The target was a tail assembly chaperone from Corynebacterium, or possibly one domain of it: MALEKFHYEHGNKKISLPKFNQLPFGTMRKIRRESMEEQMFLMFELAADEKSLAVLDTMTMDEINDLVIAWQDDSGITQGES

The starting design was an 83-residue minibinder: SEKQEIINAGSKYFEKNKEKILKEQEENDKETVTFEHKGKTYEVPIDTPKEVKRLKKNGMFSKRLIIFMLYLRFLILLYLLLQ

A model of the two together, with the target as the first chain:
Amino acid sequence: MALEKFHYEHGNKKISLPKFNQLPFGTMRKIRRESMEEQMFLMFELAADEKSLAVLDTMTMDEINDLVIAWQDDSGITQGES
Amino acid sequence: SEKQEIINAGSKYFEKNKEKILKEQEENDKETVTFEHKGKTYEVPIDTPKEVKRLKKNGMFSKRLIIFMLYLRFLILLYLLLQ
């Protein structure tokens, strides 16, 4: 049985992320005072498993931009497809 | 649930107005995003104009990524406002 996740390939490595709304409330309260970019980075730290986070740590910001675009399209955050 | 309906309404408003919201941060220093749901007004204090300007000047983040960060900030604060 497969849970609904976002899968992304970077080179020959894979990243797996859950849907955005899986962040626990206590985490949101804790990060509310962080900068905009820090909130995004913390979201990745909380959402990605250790293997995926290791891949993320090697990526440039241009590569992160591409990942986020693909992730938003998959997750429906941009709402461009529905 | 009522909280989820409000979050959904806010999310739809943001998506529909994301370019306008970004522009208001950059040009008008607007520190809030306001939307209506079932006759009630919700004002979310995102407090981001200086951050948006800094991130755009930095040049490392695309416009779409900055909008994503702004959306994330909006959802975090809206969620907390409703708690």

The binder's third helix lay along a largely hydrophobic stretch of the target that included Phe20, Phe25, Met28, Met40 and Met43, while its second helix covered the target's Met36 and Glu37. All structures and shifts in binding described here were computed, not measured.

The first step was S11I, at a serine in the binder's first helix with no steady target contact. Predicted binding stayed about the same, and the change was not kept. Isoleucine found no partner either.

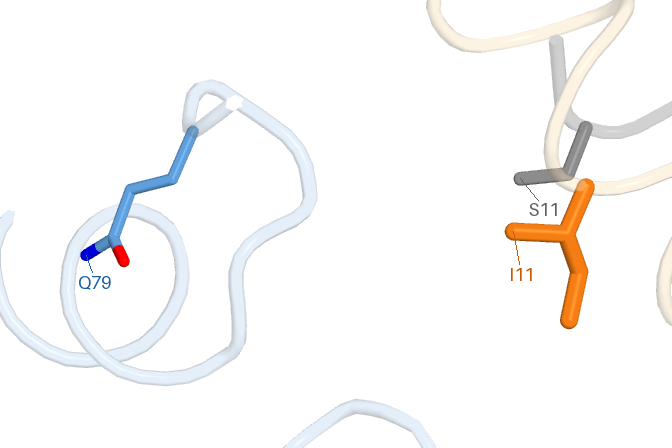
S11I near target Gln79, with the old side chain in gray, the new one in orange and the target in blue. In every panel, a dashed line is a polar contact in that particular model; the text follows the consensus of the predictions, so the two can differ.

R73F replaced a third-helix arginine that hydrogen-bonded to the target's Gln39 and the backbone of Glu34. The modelled interface deteriorated sharply, and the binder could no longer be placed reliably. A phenyl ring cannot make those bonds, which probably explained the loss.

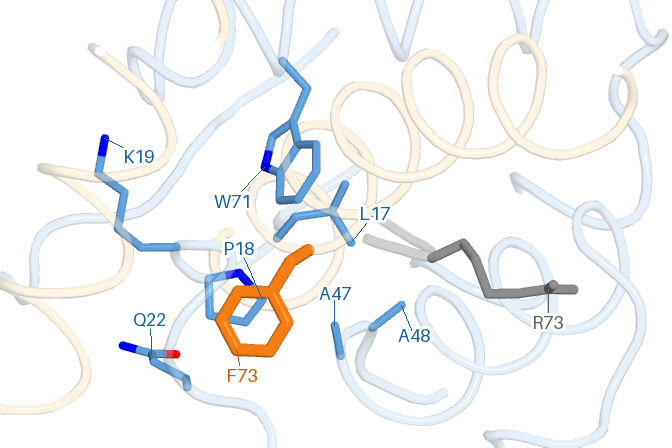
R73F overlaid on the earlier pose, with target residues including Leu17, Pro18 and Trp71.

Next came E15D/L72R. In the first helix, Glu15 touched target Thr78; in the third, Leu72 sat among the target's Phe20, Met40 and Met43. The pair came out far behind in the prediction, with no dependable binding position. Burying a charge was the likelier cause, although neither change was tried alone.

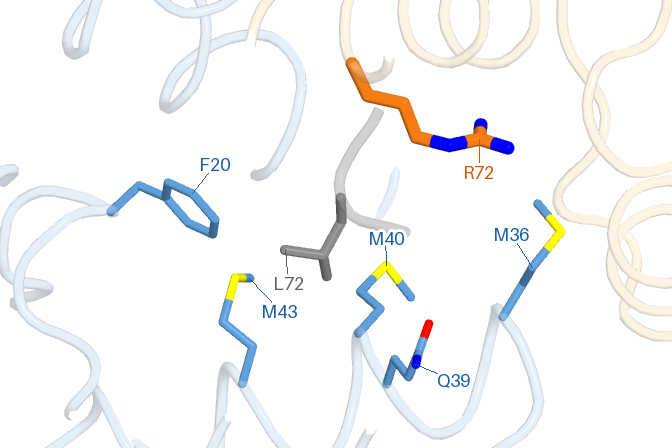
L72R overlaid on the earlier pose, near target Phe20, Met40 and Met43.

A9Y/Y79K changed a first-helix alanine without steady contacts and a tyrosine that lay against target Phe25 and Met28, near the third helix's end. The predicted effect was neutral, and neither change stayed. Tyr9 found no partner, while Lys79 still touched the target's Met28, perhaps letting its hydrocarbon stem stand in for the ring.

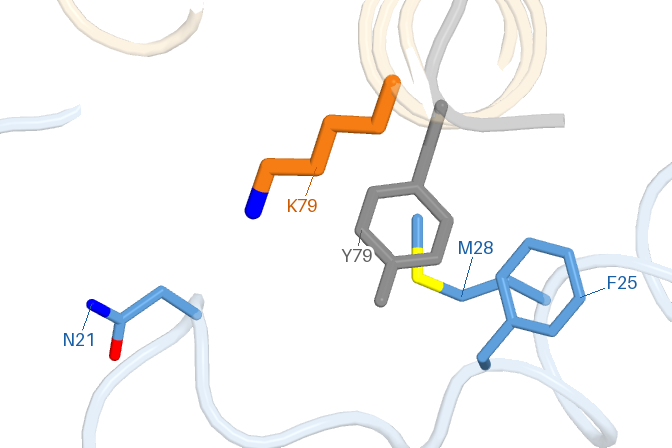
Y79K with target Asn21, Phe25 and Met28.

L55H altered a second-helix leucine resting on target Met36 and Glu37. This was a much poorer predicted binder, with an uncertain docking position. A polar, rigid ring probably made a poor cover for the methionine.

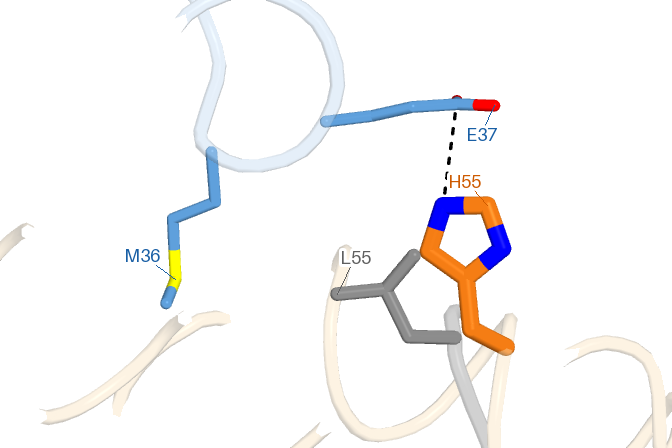
L55H beside target Met36 and Glu37.

I66L exchanged isomers at a third-helix position that only grazed target Met36. The predicted effect was strongly negative, leaving no trustworthy placement. So faint a contact did not explain the result, though packing within the binder may have mattered.

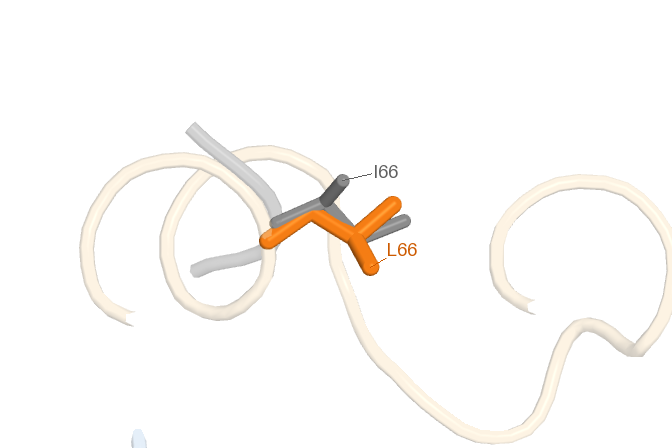
I66L, with no target residue close enough to be drawn.

F68M replaced a third-helix ring nestled among the target's Met40, Met43, Val68, Trp71 and Gln72. The variant fell far behind in the prediction and had no clear binding mode. Methionine is also hydrophobic, so the pocket seemed to need the ring's breadth and rigidity.

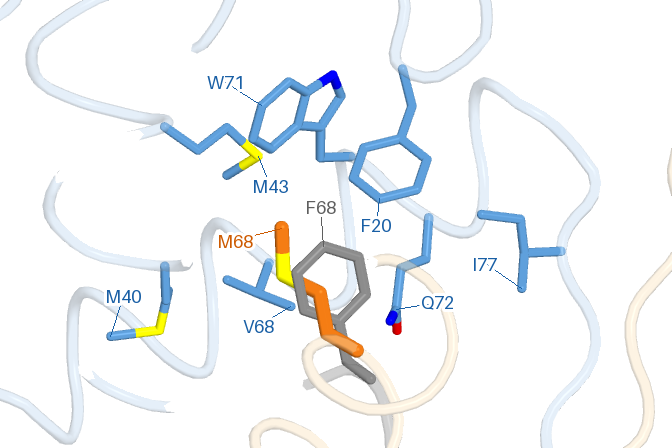
F68M among target Met40, Met43, Val68, Trp71 and Gln72.

In the second helix, V52Q changed a valine that pressed against target Met36. The modelled interface deteriorated badly, and its geometry became uncertain. A longer, polar side chain presumably fitted poorly into this hydrophobic contact.

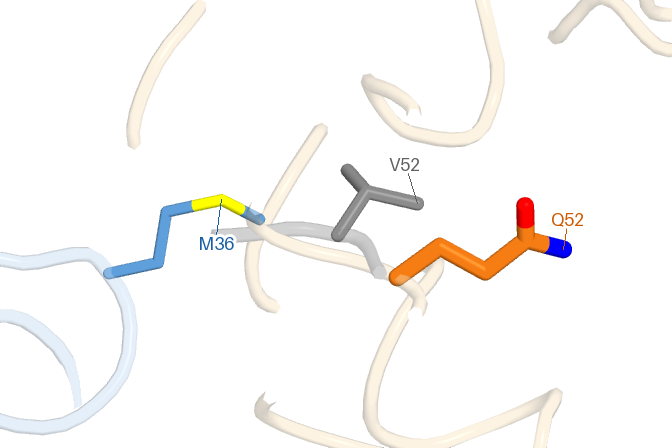
V52Q next to target Met36.

F61V/L72T paired a loop phenylalanine touching target Met61 with the leucine that met target Phe20, Met40 and Met43. The result was a far poorer predicted binder that could not be positioned with confidence. Both changes removed hydrophobic bulk, and either could have been responsible.

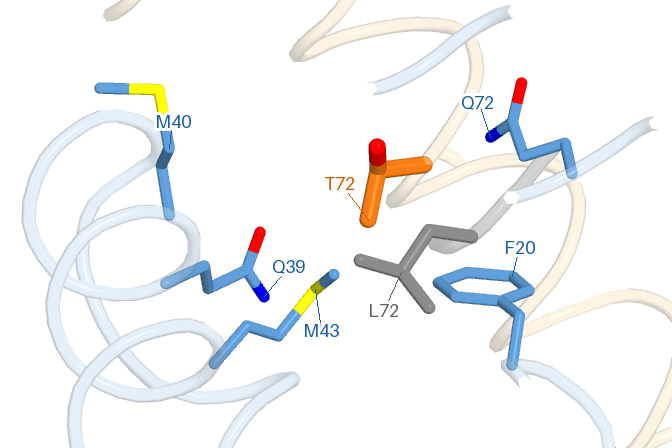
L72T with target Phe20, Gln39, Met40 and Met43.

M69I changed a third-helix methionine stretched across the target's Met36, Glu37 and Met40. The predicted effect was large and negative, with no convincing complex. Isoleucine is shorter and branches near the backbone, so it may have been unable to follow the same path.

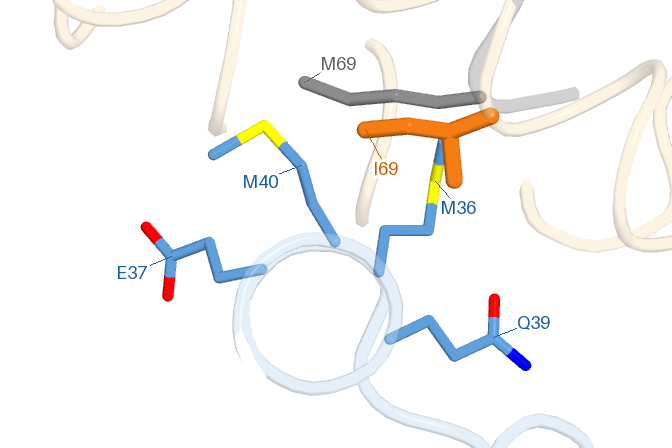
M69I near target Met36, Glu37, Gln39 and Met40.

L70I/Y79K combined a change at a third-helix leucine touching target Met36 with another replacement of the tyrosine on target Phe25 and Met28. It came out about level in the prediction, so the starting sequence remained the best design so far. Ile70 kept its contact, and Lys79 now hydrogen-bonded to the backbone of target Asn21. Gains and losses in packing elsewhere may have cancelled out.

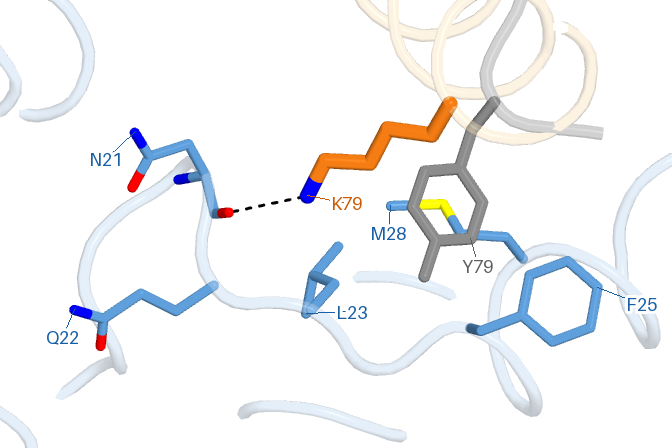
Y79K with target Asn21, Leu23, Phe25 and Met28.

Y71H replaced a third-helix tyrosine that leaned on target Ile77. The modelled interface improved greatly, and this became the best design so far. His71 lay against target Phe20 and hydrogen-bonded to target Gln72, a mixed setting that suits a compact polar ring. The binder's Gln4 and Ser11 also gained hydrogen bonds to target Asn21, and its Phe61 reached target Phe41, while its Glu15, Met60 and Leu65 gave up some packing. The smaller ring may have let the binder settle differently, drawing in its first helix.

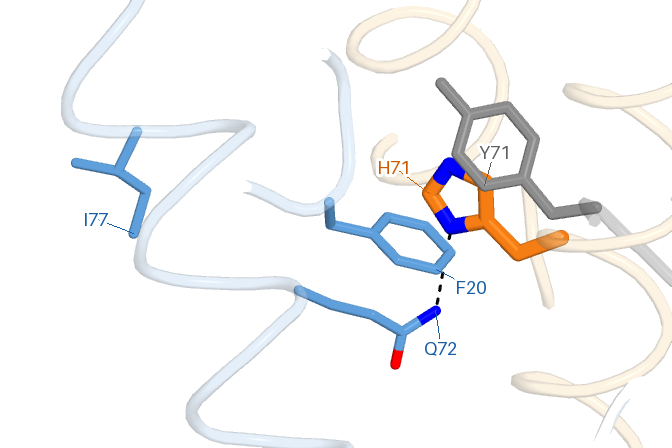
Y71H with target Phe20, Gln72 and Ile77.

With His71 in place, S11I was tried again, this time removing a serine hydrogen-bonded to target Asn21. The predicted effect was positive, and the change was carried forward. Ile11 rested against the target's Phe20 and Asn21. A change that had been neutral earlier probably helped now because there was a surface within reach for it to cover.

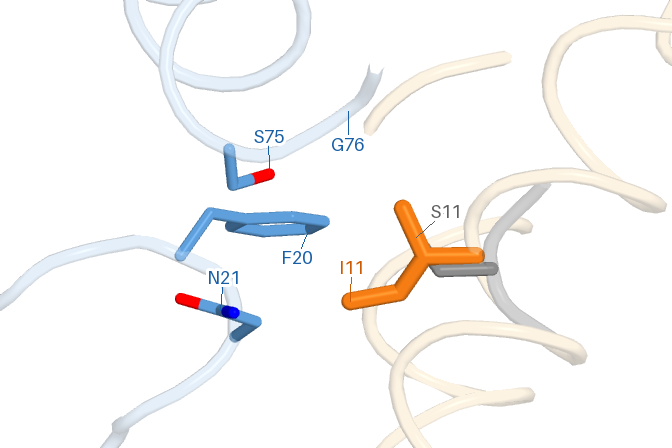
S11I near target Phe20, Asn21, Ser75 and Gly76.

Q4S/R54K changed the first-helix glutamine bonded to the backbone of target Asn21 and a second-helix arginine that formed a salt bridge with target Glu37. This made a poorer predicted binder and was dropped. Neither new residue held a steady contact. Both are shorter and may have lacked the reach, even though lysine kept the charge.

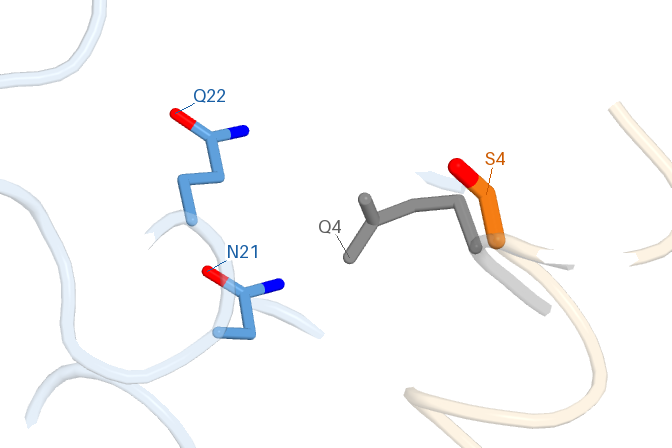
Q4S beside target Asn21 and Gln22.

E51K reversed the charge of a second-helix glutamate that touched target Met36 and hydrogen-bonded to its backbone, close to the like charge of target Glu37. The modelled interface deteriorated severely, leaving the binder's position unresolved. Losing the backbone bond probably outweighed any relief of repulsion.

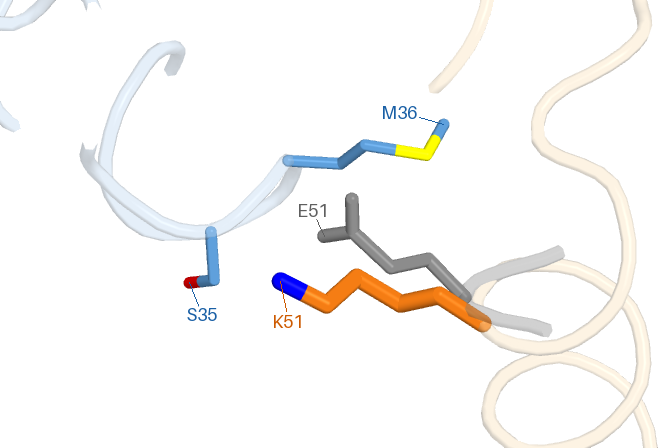
E51K overlaid on the earlier pose, with target Ser35 and Met36.

E15R/L75M changed a glutamate lying near the negatively charged target Asp73 and a third-helix leucine on target Phe20. Predicted binding was essentially unchanged, and the pair was set aside. Arg15 hydrogen-bonded to target Ser75, Met75 kept the leucine's contact, and binder Ile7 reached target Asn21. The added contacts brought no evident net benefit.

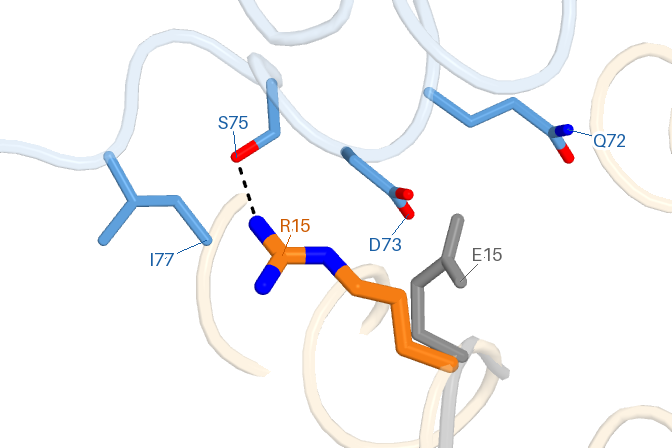
E15R with target Gln72, Asp73, Ser75 and Ile77.

E15R/Y79V joined the same charge reversal to a change at Tyr79, which by then touched target Met28 and bonded to the backbone of target Asn21. The pair came out ahead in the prediction and was kept. Arg15 again bonded to target Ser75, while Val79 sat against target Phe25 and Met28. The contrast with the previous step suggested that a compact hydrophobic residue suited this patch. Valine was never tried alone, however, and L75M could have masked a benefit from arginine.

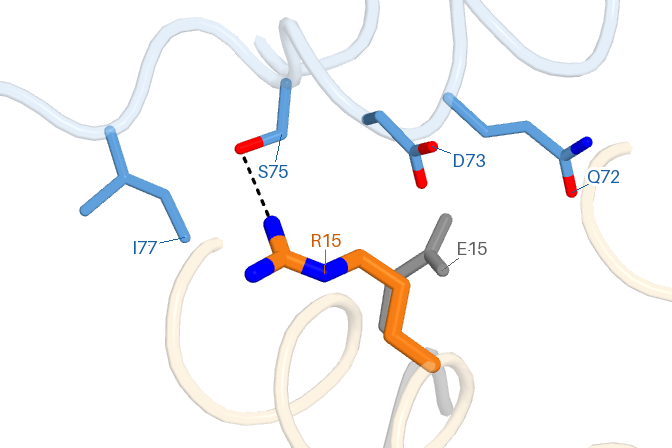
E15R near target Gln72, Asp73, Ser75 and Ile77.

The best design overall carried S11I/E15R/Y71H/Y79V and was a far better predicted binder than the start, with a confidently modelled interface: SEKQEIINAGIKYFRKNKEKILKEQEENDKETVTFEHKGKTYEVPIDTPKEVKRLKKNGMFSKRLIIFMLHLRFLILLVLLLQ

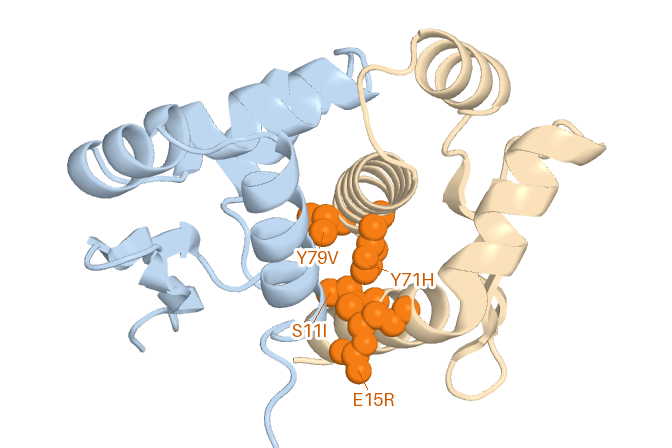
The final complex, with the target in pale blue, the binder in pale orange and the side chains that differ from the start as orange spheres.

Against this target, the predictions favored a closely fitted hydrophobic core: an aromatic ring at binder position 68, a flexible methionine at 69 and probably leucine at 72, all around target Met40. They also favored nonpolar side chains at binder positions 52 and 55 over target Met36, and isoleucine at 66. Beside that core, the binder's Glu51 and Arg73 appeared to serve as anchors to the target backbone, and the long side chains of Gln4 and Arg54 were preferred as a pair.

The clearest predicted gain came from histidine at binder position 71, against target Phe20 and Gln72, after which a hydrophobic residue at 11 became useful. Position 79 seemed more tolerant, with valine favored there in combination with arginine at 15. The predictions argued against putting polar or charged groups into the hydrophobic contacts, removing the backbone anchors, or assuming that one hydrophobic shape could replace another in the core.